Scientist: What surface of the target does the binder cover?

Colleague: A helix and the neighbouring strand of a bacterial protein with a thioredoxin-like fold domain. The structures and binding changes discussed here are a model's predictions, not observations.

Scientist: The target sequence is: MKIQIVSPEKDAVFQTVLRSVLLAIHELQIDATVDEITKLEEVTGFPVTTYPAVYIDSKLQCEGHSLTLTDAKHFIRKALQMKNGDQNE

The starting nanobody is: QVKLEESGGGLVQAGRSLRLSCAASEHLLSLAVMGWFRQAPGKERESVAVILRRPNAVSYADSVKGRFTISRDNAKKTLYLQMNSLKPEDTAVYYCAADRDFSFDYGSWGQGTQVTVSS

Backbone model:
């Protein structure tokens, strides 16, 4: 699983999102690489205009606000279910 | 409190590589999070790379991704940072840090090892 956190600044909101994601990865017992996307030339390659933005396996999950542990776990679980995608509805 | 000791720093030319080591006084599985941090003169300390105890999940700062690799050897109680394609901007004191739980407060720090990259 690849998680990208996109922000032009590593401010307190960015740090909270990063910590929530890392803790969610631990609690869900998954293997993941988290990429911090903070260089302006890379940030502008993403279509979002509000930060921080969180992508999981190249799909936007949220942008423009902090992320709680509960929300991070929800997005990661949803991404895992889509990989297992067999139990429709 | 776990004791951490960094080694492997030095003076190197730009484009070269260094490998930093961090020896821990306990098994690394007792530490929930370990990481490498750096502080350049006149700047705030910044996170470079972080590794979780289990699963093996890692995070890299944008400035080092693709050039630096964090790893560990549980048998040797040692955390590593492989630093390739070094740049003058990587010049800093590098610290190993550990957090016994997932608070991310990093309650244990080494004394640091100087890395100087000349152009």
């Amino acid at each position: 699983m690849k998680i990208q956190i996109v922000s032009p600044e590593k401010d307190a909101v960015f740090q909270t999102v990063l910590r929530s994601v890392l803790l969610a990865i631990h609690e869900l017992q998954i293997d993941a690489t988290v990429d911090e996307i903070t260089k302006l030339e890379e940030v502008t390659g993403f279509p979002v205009t509000t930060y921080p933005a969180v992508y999981i396996d190249s799909k936007l999950q949220c942008e423009g606000h902090s992320l709680t542990l509960t929300d991070a776990k929800h997005f990661i679980r949803k991404a895992l279910q889509m990989k297992n995608g067999d139990q429709n509805e | 409190q776990v004791k951490l000791e960094e080694s492997g720093g030095g003076l190197v030319q730009a484009g070269r590589s260094l490998r930093l080591s961090c020896a821990a006084s306990e098994h690394l599985l007792s530490l929930a999070v370990m990481g490498w941090f750096r502080q350049a003169p006149g700047k705030e300390r910044e996170s470079v790379a972080v590794i979780l105890r289990r699963p093996n999940a890692v995070s890299y700062a944008d400035s080092v991704k693709g050039r630096f690799t964090i790893s560990r050897d549980n048998a040797k109680k040692t955390l590593y940072l492989q630093m390739n394609s070094l740049k003058p901007e990587d010049t800093a004191v590098y610290y190993c840090a550990a957090d016994r739980d997932f608070s991310f407060d990093y309650g244990s720090w080494g004394q640091g090892t100087q890395v100087t990259v000349s152009s």

Numbering runs sequentially along each chain, with no antibody scheme. What does R53Q+N56D do in the binder's CDR2?

Colleague: The starting design has no reliable placement on the target, so neither old residue has known partners. The pair is predicted to impair binding. The variant's placement is uncertain too, so contacts offer no explanation.

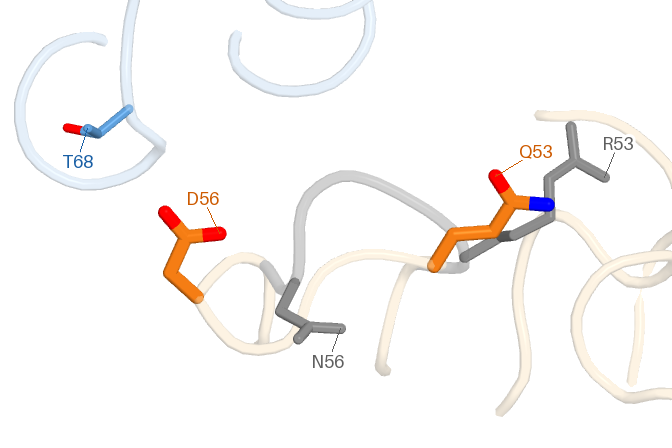
R53Q+N56D near target T68, with the old binder overlaid on the new pose, old side chains in gray, new ones in orange and target residues in blue. In every panel, a dashed line is a polar contact in that particular model; only those that persist from model to model count as bonds in the text.

Scientist: And L52Y+R54I, in the same loop?

Colleague: Neither L52 nor R54 has an established contact. The modelled interaction gets weaker, and the tyrosine and isoleucine find no dependable position.

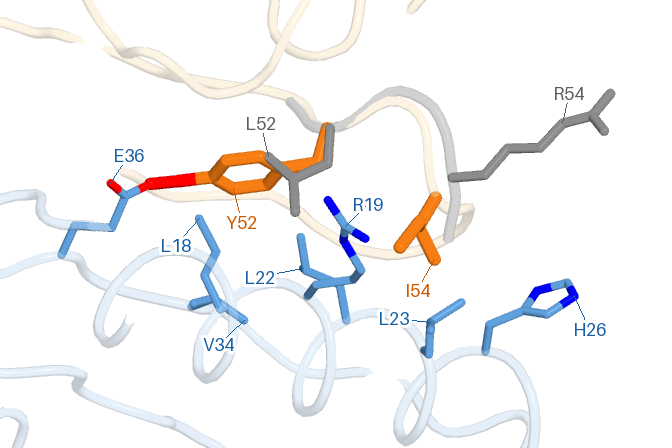
L52Y+R54I with target L22, L23 and H26, the old binder overlaid on the new pose.

Scientist: What about A57T+F104I, spanning CDR2 and CDR3?

Colleague: What the alanine and phenylalanine touch is unknown. Switching both to beta-branched residues is predicted to impair binding, with the complex still unresolved.

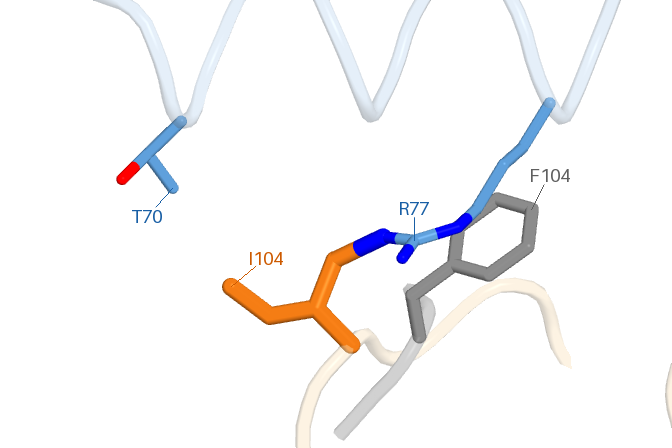
F104I with target T70 and R77, the old binder overlaid on the new pose.

Scientist: S59K adds a positive charge to CDR2. What follows?

Colleague: S59 has no assignable partner, and with lysine the modelled interaction weakens. No trustworthy pose shows why.

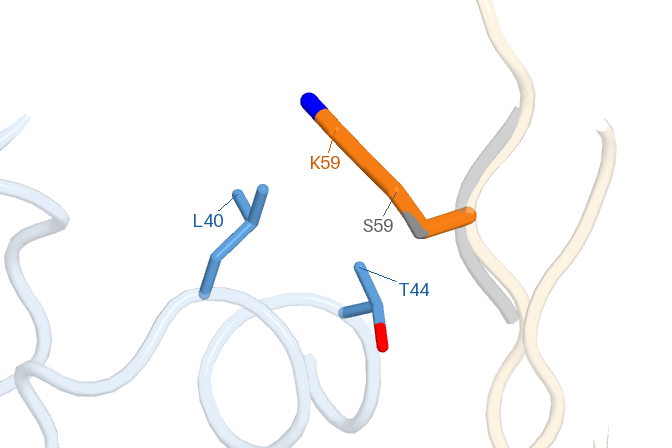
S59K with target L40 and T44, the old binder overlaid on the new pose.

Scientist: How does N56D+V58A fare?

Colleague: Both CDR2 residues lack defined contacts. Adding an acid and trimming the valine is predicted to impair binding, and the nanobody remains unplaced.

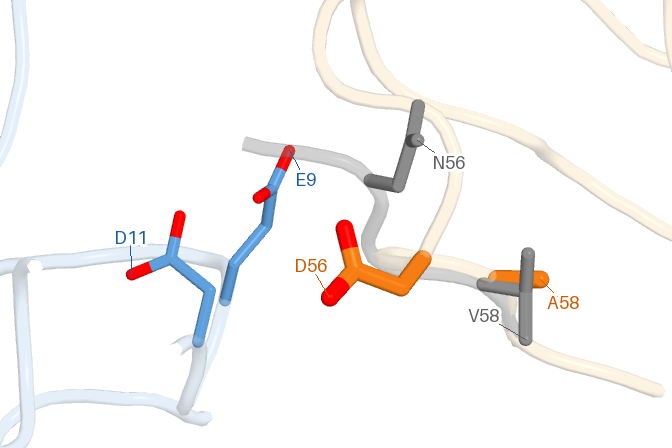
N56D+V58A with target E9 and D11, the old binder overlaid on the new pose.

Scientist: And P55K+F104L?

Colleague: Neither the CDR2 proline nor F104 can be located against the target. Predicted binding gets weaker, again without a credible arrangement to interpret.

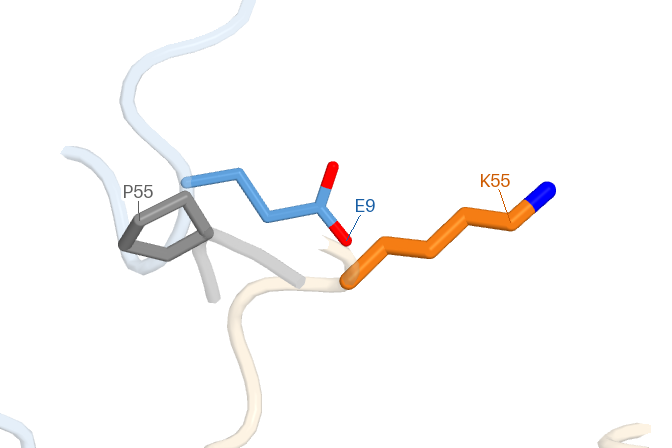
P55K with target E9, the old binder overlaid on the new pose.

Scientist: What happens with P55V+F102V?

Colleague: F102, in CDR3, is as unplaced as P55. The two valines are predicted to impair binding. Like the earlier comparisons, this one sets two uncertain complexes side by side, so it says little about either position.

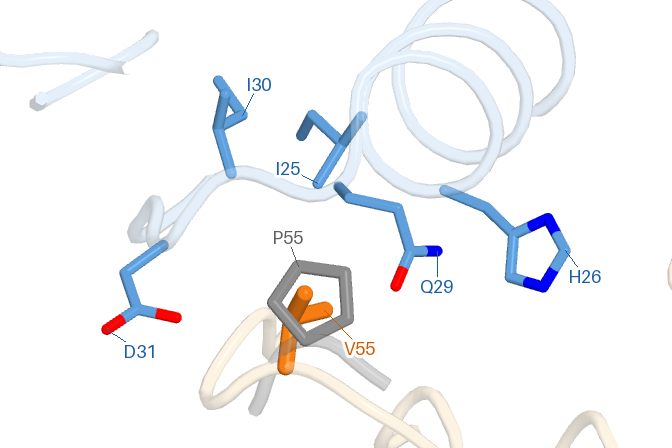
P55V with target I25, H26, Q29, I30 and D31.

Scientist: What does L52M+R54N do?

Colleague: L52 and R54 have no known partners in the starting design. The modelled interaction gets stronger, making this the best design so far. The nanobody now has a definite pose, with M52 against the target helix at L22, L23 and H26, and N54 also against H26. Flexible methionine may fit this largely nonpolar patch well, but the two mutations share the credit.

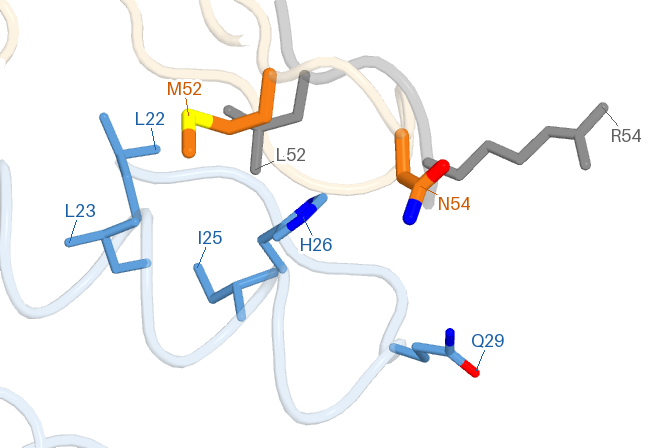
L52M+R54N with target L22, L23, I25, H26 and Q29.

Scientist: Building on that, what about N54S+V58A?

Colleague: N54 rests on target H26. V58 lies against target T33 and forms a backbone hydrogen bond with V34. The modelled interaction gets much weaker, and the defined pose is lost. Shortening both side chains may remove needed packing, though either could be responsible.

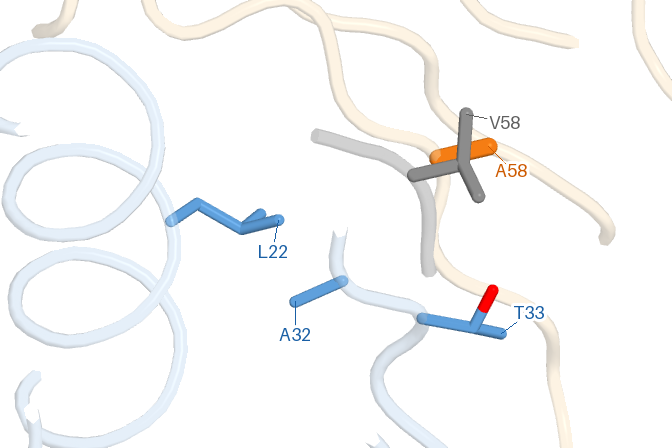
V58A with target L22, A32 and T33, the variant overlaid on the earlier pose.

Scientist: And A32G+N56H?

Colleague: The binder's A32, in CDR1, makes no consistent contact. N56 touches target I30 and D31, and its backbone hydrogen-bonds to that of the target's A32. The pair is predicted to improve binding greatly and becomes the best design so far. G32 makes no lasting contact either, while H56 keeps D31 and the backbone bond but leaves I30. Binder V50 gains target L22, and S59 gains V34 while losing a hydrogen bond to E36. The loop may seat more snugly, though the mutations' roles cannot be separated.

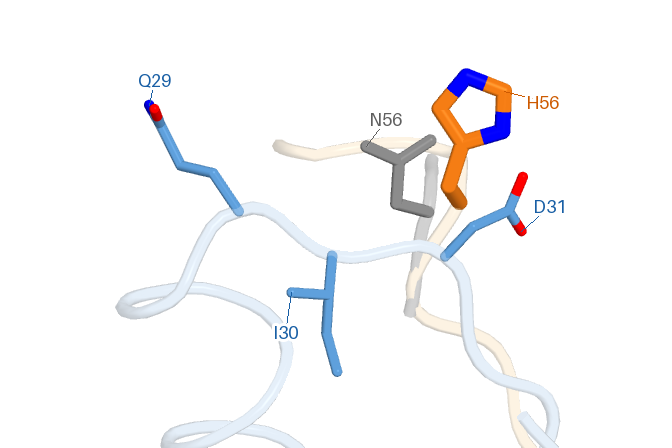
N56H with target Q29, I30 and D31.

Scientist: What comes of R53N+A57T?

Colleague: R53 only grazes target H26, while A57 sits against I25. Predicted binding weakens sharply, and no reliable pose remains. Threonine may crowd the alanine's site, or arginine may matter in a way its contacts don't reveal.

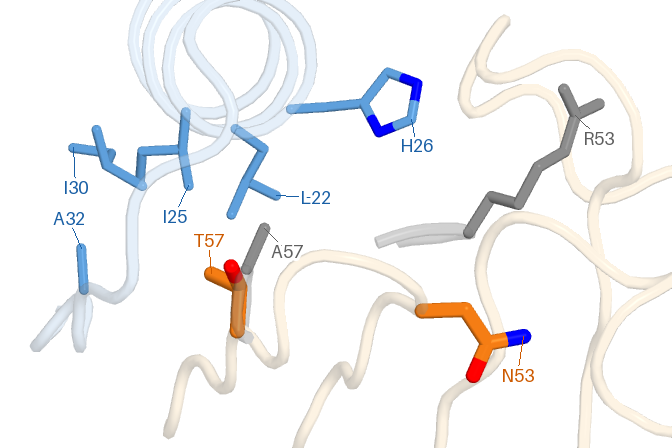
R53N+A57T with target L22, I25, H26, I30 and A32.

Scientist: What about P55G by itself?

Colleague: P55 has no persistent contact with the target. The mutation is predicted to improve binding and joins the best design so far. Glycine makes no steady contact either, but N54 gains a hydrogen bond to the backbone of target H26, and A57 now also touches H26. Glycine allows backbone angles that proline forbids, which probably lets its neighbours settle onto the helix.

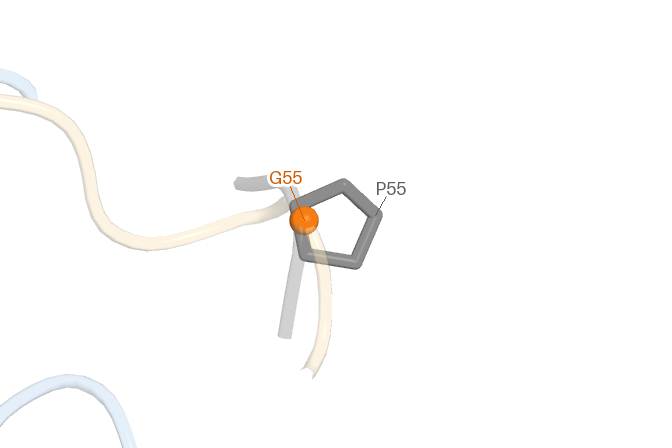
P55G, with no target residue close enough to be drawn.

Scientist: From there, how does R53I+A57G do?

Colleague: R53 brushes target H26, and A57 nestles against I25 and H26. The modelled interaction becomes far weaker. I53 has no stable contact, and G57 only skims target I25, I30 and A32. Binder H56 picks up Q29 and I30, but V50 loses L22. Alanine's methyl group may be the size this site needs, although each substitution there comes paired with another mutation.

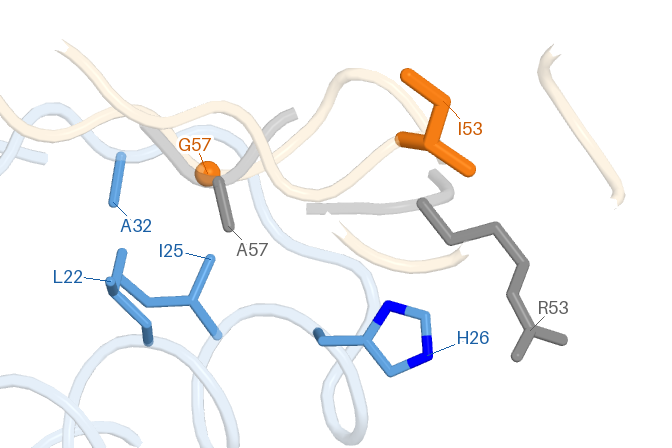
R53I+A57G with target L22, I25, H26 and A32.

Scientist: And S59D?

Colleague: S59 is tucked against target L22 and V34. Aspartate is predicted to impair binding severely, leaving no dependable pose. A charge is probably costly beside these nonpolar residues, and nearby target E36 could repel it.

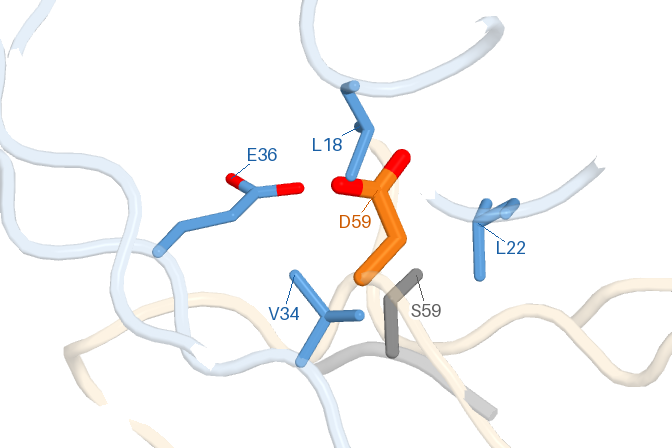
S59D with target L18, L22, V34 and E36, the variant overlaid on the earlier pose.

Scientist: What does R53H+F104Y give?

Colleague: R53 has its light touch on target H26, and F104 lies against R19 and L22. The modelled interaction is much weaker and the placement becomes uncertain. Tyrosine's hydroxyl may be hard to accommodate, but replacing the arginine could also be the cause.

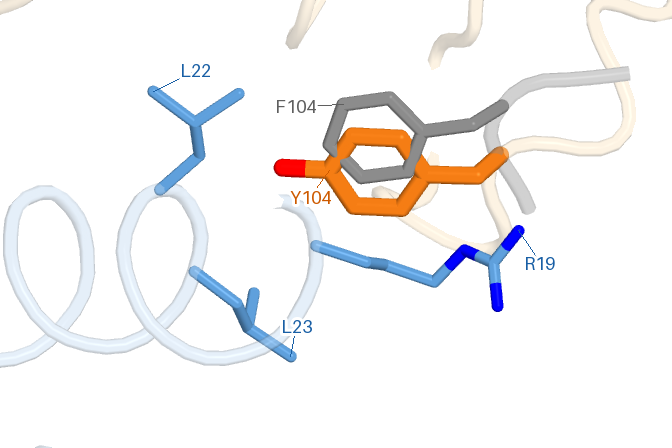
F104Y with target R19, L22 and L23.

Scientist: What about N54G+S59I?

Colleague: N54 both touches target H26 and hydrogen-bonds to its backbone, while S59 meets L22 and V34. This is predicted to impair binding heavily, with no convincing pose. Glycine cannot make a side-chain hydrogen bond, and isoleucine may be too bulky for serine's space. Either could explain it.

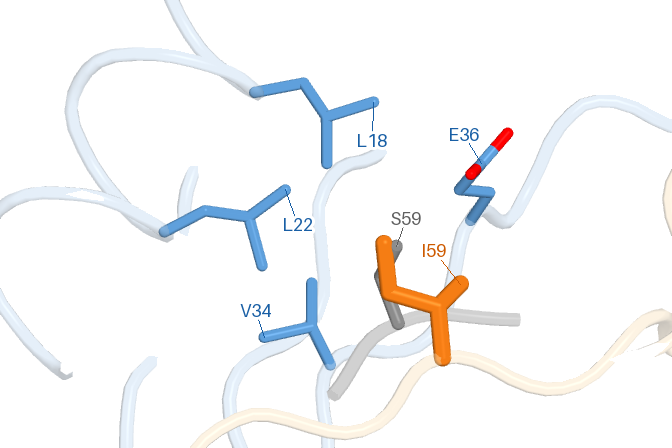
S59I with target L18, L22, V34 and E36.

Scientist: How does F104E fare?

Colleague: The ring covers target R19 and L22. With glutamate, the modelled interaction gets far weaker and the pose is no longer reliable. Although an acid could in principle pair with R19, phenylalanine's broad nonpolar face seems to matter more.

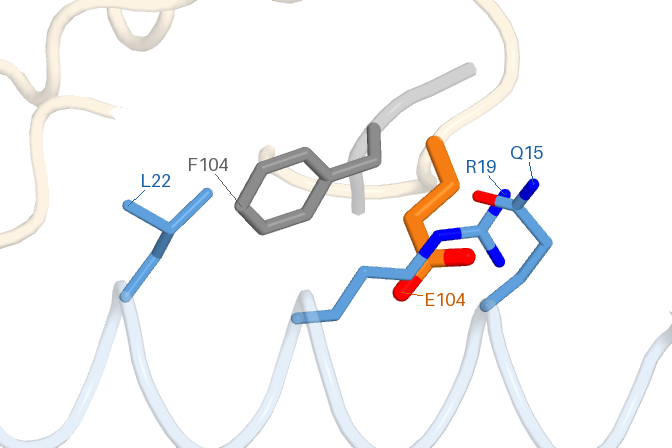
F104E with target Q15, R19 and L22, the variant overlaid on the earlier pose.

Scientist: And H56K?

Colleague: In the best design so far, H56 touches and hydrogen-bonds to target D31, alongside its backbone bond to target A32. Predicted binding is essentially unchanged, so histidine stays. Lysine touches I30 and D31 and keeps the backbone bond, but lacks the hydrogen bond to D31. That bond therefore seems dispensable, or is offset by lysine's charge and packing.

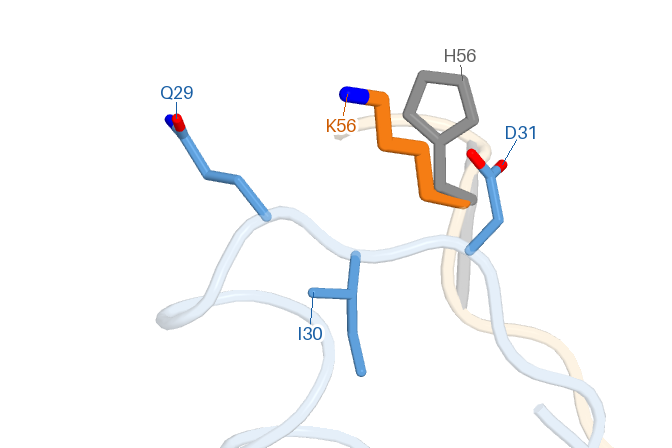
H56K with target Q29, I30 and D31.

Scientist: Which design is best overall?

Colleague: The one carrying A32G+L52M+R54N+P55G+N56H. It is predicted to bind far more strongly than the start, with a confidently modelled interface.

Its sequence is: QVKLEESGGGLVQAGRSLRLSCAASEHLLSLGVMGWFRQAPGKERESVAVIMRNGHAVSYADSVKGRFTISRDNAKKTLYLQMNSLKPEDTAVYYCAADRDFSFDYGSWGQGTQVTVSS

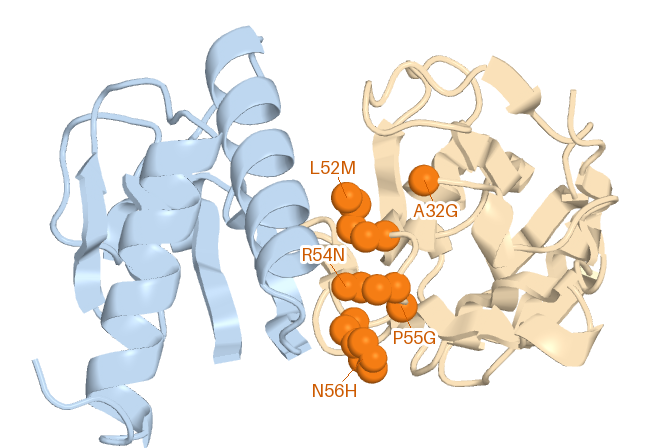
The final complex, with the target in pale blue, the binder in pale orange and side chains that differ from the start as orange spheres.

Scientist: So what does this target want from a binder?

Colleague: The predictions favor nonpolar cover for its helix. Binder V50, M52, F102 and F104 together cover target R19, L22, L23 and H26, so aliphatic side chains suit 50 and 52, and phenylalanines suit 102 and 104.

They also favor backbone pairing along the target's strand, where binder H56, V58, Y60 and D62 hydrogen-bond to A32, V34 and E36. Further along, binder K65 forms a salt bridge with target E42, although D62 sits near that same acid. Those framework positions are untested.

Within CDR2, the favored pattern is asparagine at 54 to reach the backbone of target H26, glycine at 55, histidine or lysine at 56, alanine at 57, valine at 58 and serine at 59. The predictions argue most clearly against acids at 59 and 104, both beside target L22. With less certainty, since those mutations come in pairs, they discourage shrinking 54 or 58, resizing 57 and replacing R53.